Q: How does a binder grip a surface crowded with lysines and glutamates, where opposite charges sit side by side and water competes for every polar group? That is the problem at this site on 7,8-dihydroneopterin aldolase from Chloroflexota.

The target sequence is: MKDKINIKNLVVYGVIGINSWERETKQKIEIDLEIESDLSKAMISDDINDTVNYRTISKNIIQHVENSEYYLVEKLAKNLLEICFKEDPNCNSVKITIRKPGAVRFAESVGVTIMRKKNEK

The starting nanobody is: EVQLVESGGGVVQPGGSLRLSCAASGFTDDYGYMYWYRQAAGIERELIASISSSRSANTADSVKGRFTISRDNSENTMYLQMNSLRAEDTGLYYCVKRGLIAGSGISFTVVDHWGQGTLVTVSS

Here is the predicted structure of the unmutated complex.
Amino acid sequence: MKDKINIKNLVVYGVIGINSWERETKQKIEIDLEIESDLSKAMISDDINDTVNYRTISKNIIQHVENSEYYLVEKLAKNLLEICFKEDPNCNSVKITIRKPGAVRFAESVGVTIMRKKNEK
Amino acid sequence: EVQLVESGGGVVQPGGSLRLSCAASGFTDDYGYMYWYRQAAGIERELIASISSSRSANTADSVKGRFTISRDNSENTMYLQMNSLRAEDTGLYYCVKRGLIAGSGISFTVVDHWGQGTLVTVSS
């Protein structure tokens, strides 16, 4: 059983997709994160340095997406996962879901779910 | 190729101040936690301060209130302002930046990149 920190439905507007109209228009992008971390120390210390700083992670993600021009949601997801691992030493595993609402006719959204674990070297 | 180059070290009297700089080059983006470590002769390296790309900072208790870490992402540079310096602050100060090597399958490998260090000597 593994402790998790959740960020659910982080909404950001950014450029995403391969079509010409997508290159010129920001689209709504919905992001979920599930971050596995050992929270036992923070439960005792009440210290932000002993846990995942979800405020900092969210801020980094928002800034990145707003300034990005990815073609594929897979590439966006990979780079957002990299940011999580680079920016917070307490992220042990991150699962990200990215949704493009309204991107496919008759679908509520399309997107990708990707999970990565950290190895330390 | 990534590089971290520290500068600003030198000789200073007790109670004095120094400002260390670390210039990062060769990185593809501004992300990555950055750290200052110090090493006195014959002692293990000590984490002094850390800072995220969004400037969330932490400092070790031994230097809290005297040292301030800061970061300028537009210049890809990190700083350490050291005030009220003491003899025990003497040492080699290293800049470190957290990076990733793409792993296989479901993992990323985290690696830290180290500079060569800049020497700080606090003596009367």

A: The site spans helices and a strand, and the nanobody meets it with all three binding loops, CDR1, CDR2 and CDR3. Every structure and outcome here reflects how a prediction model sees the interface, and none comes from an experiment. Residues are numbered sequentially along each chain, not by an antibody scheme.

Q: With the starting design as the baseline, what does Arg98Ile in CDR3 do in the first round?

A: It is disfavored by the calculation. Arg98 hydrogen-bonds to the backbone of target Phe85, rests against Lys86 and Pro89, and forms a salt bridge with Glu120, though it also lies near the like-charged Lys118. With isoleucine, the model cannot place the binder reliably. Arginine's reach and polar bonds probably outweigh any repulsion.

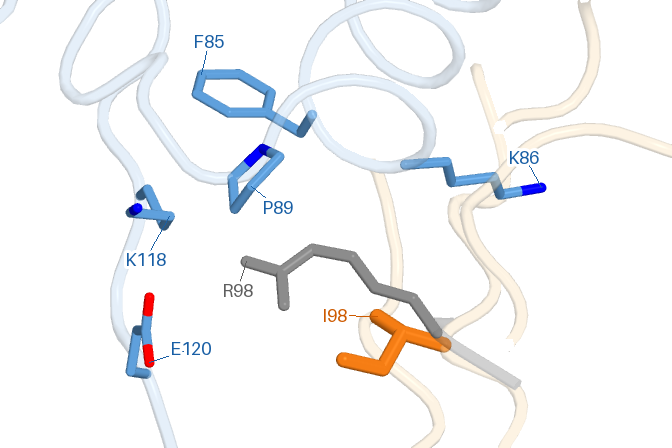
Arg98Ile is overlaid on the baseline pose, with the old side chain gray, the new one orange, and target Phe85, Lys86, Pro89, Lys118 and Glu120 blue. Throughout, dashed lines are the polar contacts of just the one model drawn; only those that persist from model to model count as bonds in the text.

Q: What about Val110Pro, further along CDR3?

A: This variant is predicted to bind more weakly. Val110 touches target Lys118 and pairs its backbone with those of Asn119 and Lys121. Proline has no amide hydrogen to donate and restricts the chain's shape, which may explain why no dependable complex emerges.

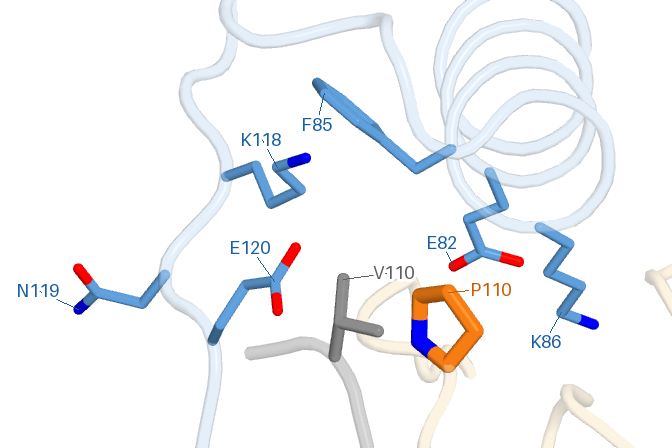
Val110Pro is overlaid on the baseline pose near target Lys118, Asn119 and Glu120.

Q: Gly32Ala adds a methyl group in CDR1. How does it fare?

A: It comes out behind in the prediction. The backbone of Gly32 hydrogen-bonds to target Glu87, whereas the alanine variant has no well-defined position. There may be no room for a side chain, or the loop may need glycine's backbone freedom.

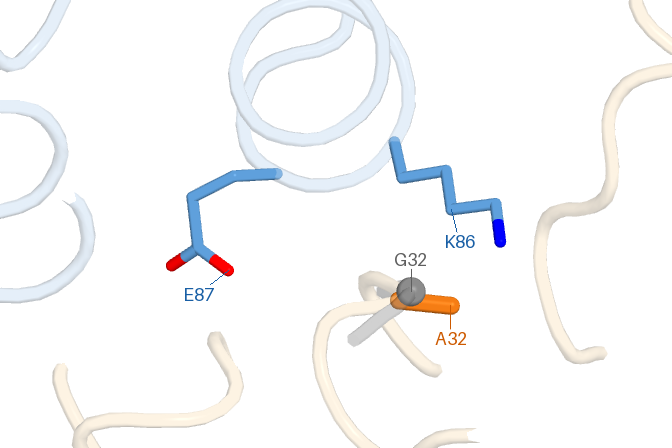
Gly32Ala is shown with target Lys86 and Glu87.

Q: And Gly32Tyr at the same position?

A: By the model, it is less likely to bind. The docking is again uncertain, with no trustworthy ring contact to set against glycine's bond to target Glu87. Since both a small and a large side chain lose, the position seems to need glycine itself.

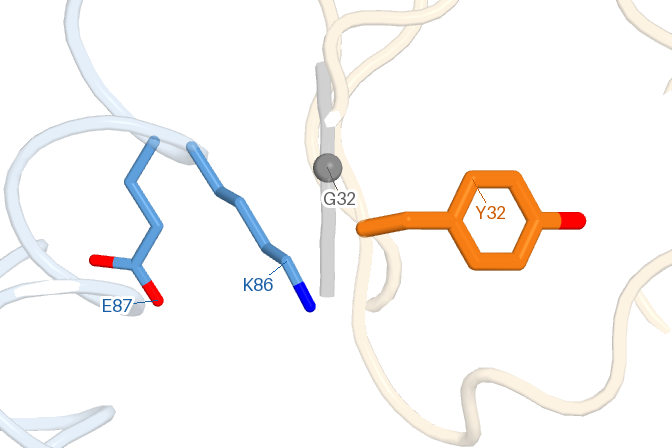
Gly32Tyr is shown beside target Lys86 and Glu87.

Q: What happens next door with Tyr33Trp?

A: The calculation disfavors it. Tyr33 makes a backbone-to-backbone hydrogen bond with target Lys86 and lies against Glu87 and Pro89. Tryptophan could in principle keep that bond, but no clear arrangement is predicted. Its bulkier ring system may fit poorly beside the glutamate.

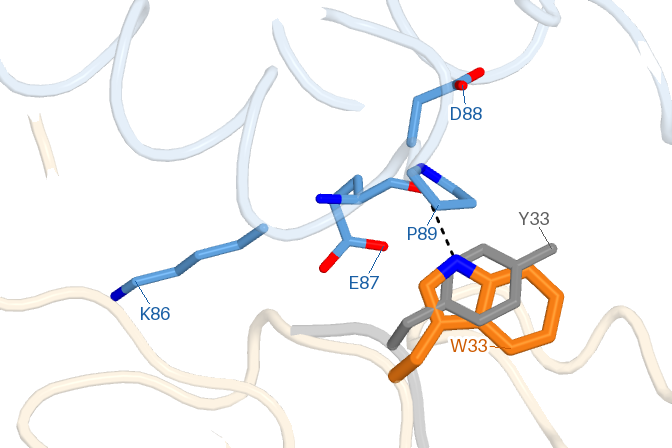
Tyr33Trp appears with target Lys86, Glu87, Asp88 and Pro89.

Q: How does Leu100Tyr in CDR3 compare with the baseline?

A: Weaker binding is predicted. Leu100 nestles against target Glu82 and Lys86, charged residues whose hydrocarbon stems offer some nonpolar surface. The tyrosine variant's placement is unresolved, perhaps because a longer, rigid ring cannot settle on those stems as leucine does.

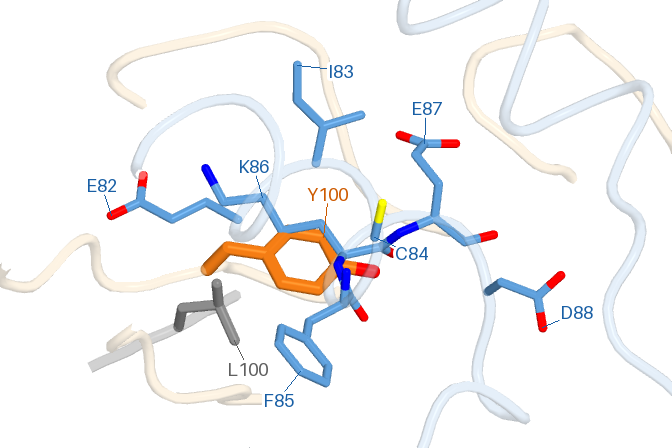
Leu100Tyr is overlaid on the baseline pose beside the target stretch from Glu82 to Asp88.

Q: Tyr31Asp puts an acid in CDR1. What is the result?

A: It falls behind the baseline in the prediction. Tyr31 lies across target Asn60, His64, Ile83, Lys86 and Glu87, and hydrogen-bonds to His64. With aspartate the model finds no convincing fit. The short acid probably cannot cover that patch, and it may repel Glu87.

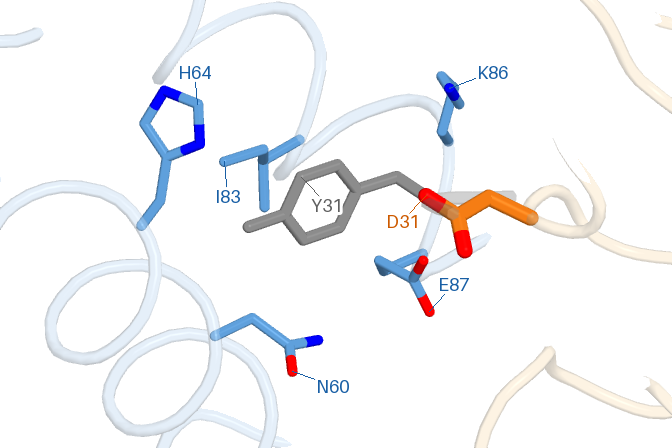
Tyr31Asp is shown with target Asn60, His64, Ile83, Lys86 and Glu87.

Q: And the longer acid, Tyr31Glu?

A: This too is disfavored by the calculation. Tyrosine's broad packing and its bond to target His64 again give way to an uncertain complex. Extra length does not rescue the acid, suggesting that the patch suits a neutral aromatic ring.

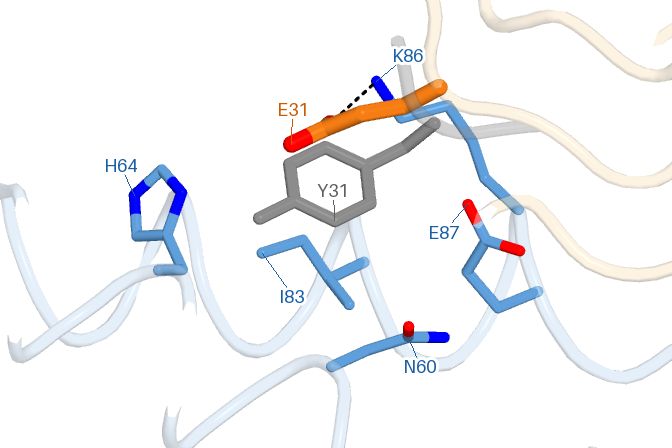
Tyr31Glu appears among target Asn60, His64, Ile83, Lys86 and Glu87.

Q: Back in CDR3, what does Val110Asn do?

A: The model rates it less likely to bind. Unlike proline, asparagine retains the amide hydrogen for pairing with the target strand at Asn119 and Lys121, yet it yields no reliable structure. Valine's side chain probably matters too, through its contact with target Lys118 or its preference for an extended backbone.

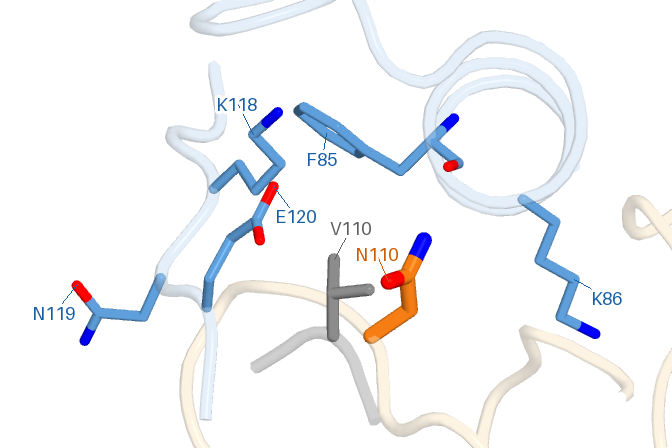
Val110Asn is overlaid on the baseline pose near target Lys118, Asn119 and Glu120.

Q: How does Gly103Asp, also in CDR3, turn out?

A: It is predicted to bind far more tightly and becomes the baseline. Gly103 has no consistent contact with the target, while Asp103 sits against target Lys78 and forms salt bridges with both Lys78 and Arg116. The gain plausibly comes from one carboxylate engaging basic residues on a helix and a strand at once.

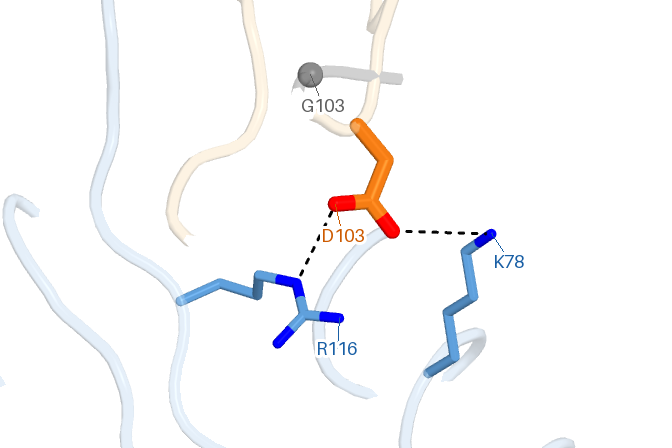
Gly103Asp is shown with target Lys78 and Arg116.

Q: With Asp103 in place, what about Tyr33Lys in CDR1?

A: It comes out far ahead in the prediction and joins Asp103 in the baseline. Like the tyrosine just before it, Lys33 bonds to the backbone of target Lys86 and leans on Glu87, while binder Tyr31 loses its contact with Glu87. These contacts do not explain the gain. A flexible, positive side chain may suit the acidic neighborhood better than either aromatic, although no new salt bridge appears.

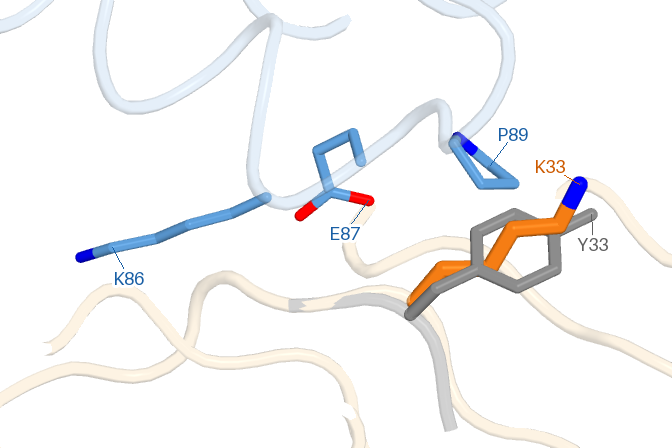
Tyr33Lys appears with target Lys86, Glu87 and Pro89.

Q: What does the round with Ser56Glu in CDR2 show?

A: The calculation strongly disfavors it. Binder Ser56 only grazes target Thr56, yet glutamate leaves the whole docking in doubt. So slight a contact offers little explanation, though the added size or charge may be hard to accommodate.

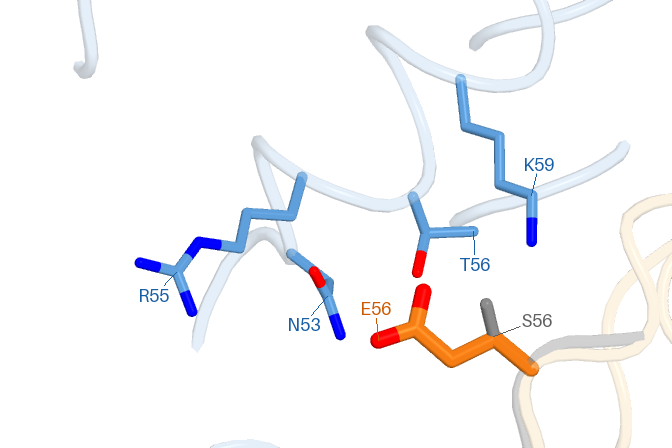
Ser56Glu is overlaid on the baseline pose near target Asn53, Arg55, Thr56 and Lys59.

Q: Val110Leu exchanges one nonpolar side chain for another in CDR3. How does it do?

A: Predicted binding is much weaker. In this baseline Val110 fits against target Lys118 and Glu120 while pairing with Asn119 and Lys121, and leucine gives no settled binding mode. Proline, asparagine and leucine all lack valine's branch at the beta carbon, so that compact, strand-favoring shape may be what counts.

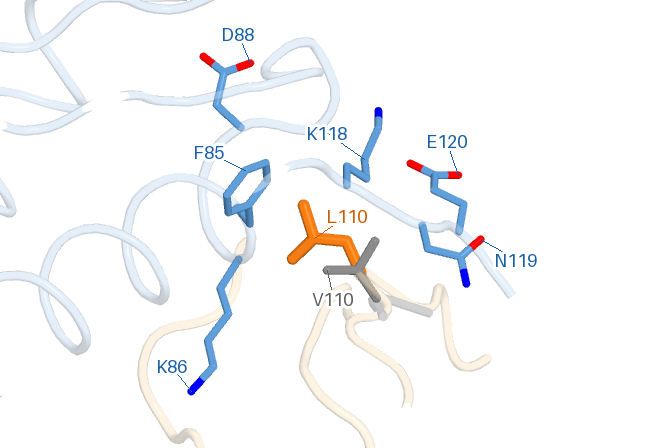
Val110Leu is overlaid on the baseline pose near target Phe85, Lys118, Asn119 and Glu120.

Q: What about Ser53Tyr in CDR2?

A: By the model, this variant is far less likely to bind. Ser53 hydrogen-bonds to target Asn60 and Glu87, and its backbone also bonds to Glu87. The tyrosine variant cannot be positioned with confidence. Its hydroxyl sits much farther from the backbone and probably overshoots those partners.

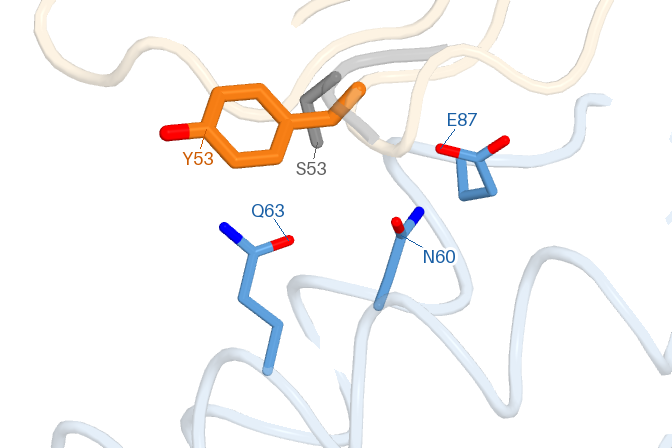
Ser53Tyr is shown with target Asn60, Gln63 and Glu87.

Q: And Asp30Ser in CDR1?

A: It is favored by the calculation and is carried forward. Neither aspartate nor serine keeps a steady contact with the target, so local contacts do not account for this. A hydrogen bond does appear elsewhere, between binder Thr109 and target Asn119. Removing a negative charge may subtly change how the nanobody sits.

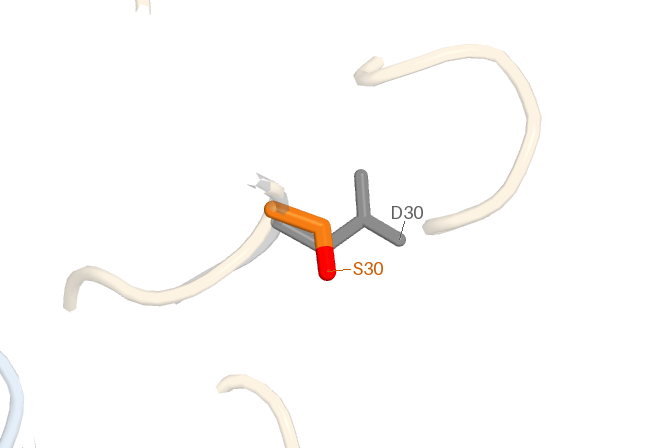
Asp30Ser is shown in close-up, with no target residue near enough to be drawn.

Q: Which design ranks highest overall?

A: The one with the mutations Asp30Ser + Tyr33Lys + Gly103Asp. It is predicted to bind far more tightly than the start, and its interface is modelled with confidence.

Its sequence is: EVQLVESGGGVVQPGGSLRLSCAASGFTDSYGKMYWYRQAAGIERELIASISSSRSANTADSVKGRFTISRDNSENTMYLQMNSLRAEDTGLYYCVKRGLIADSGISFTVVDHWGQGTLVTVSS

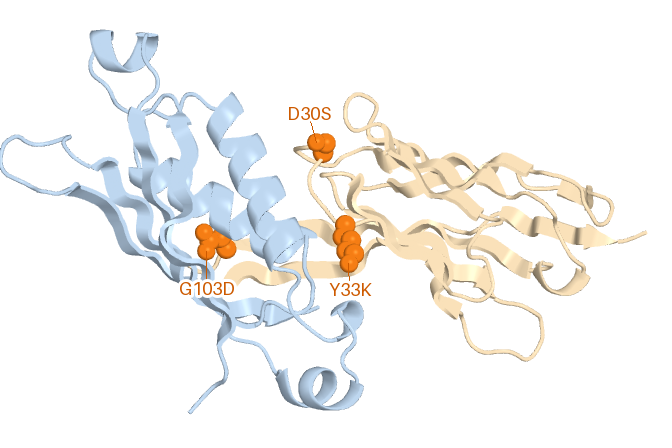
The final complex shows the target in pale blue and the binder in pale orange, with the side chains changed by Asp30Ser + Tyr33Lys + Gly103Asp as orange spheres.

Q: So what does this target want from a binder?

A: The predictions favor a CDR3 that pairs with the target backbone from Lys117 to Lys121, through binder Ile106, Phe108 and Val110. Phe108 also covers target Leu81 and Phe85, though no mutation tests it. Charges do well beside complementary target residues: binder Asp103 by Lys78 and Arg116, Arg98 by Glu120, and Lys33 by Glu87. The untested Asp29 adds a salt bridge to target Lys86.

Elsewhere on the binder, the model prefers an aromatic ring at 31, glycine at 32, small polar serines at 30, 53 and 56, leucine at 100 and beta-branched valine at 110. It disfavors acids at 30, 31 and 56, extra bulk at 32, 33, 53 and 100, and giving up either arginine's polar reach at 98 or valine's compact shape at 110.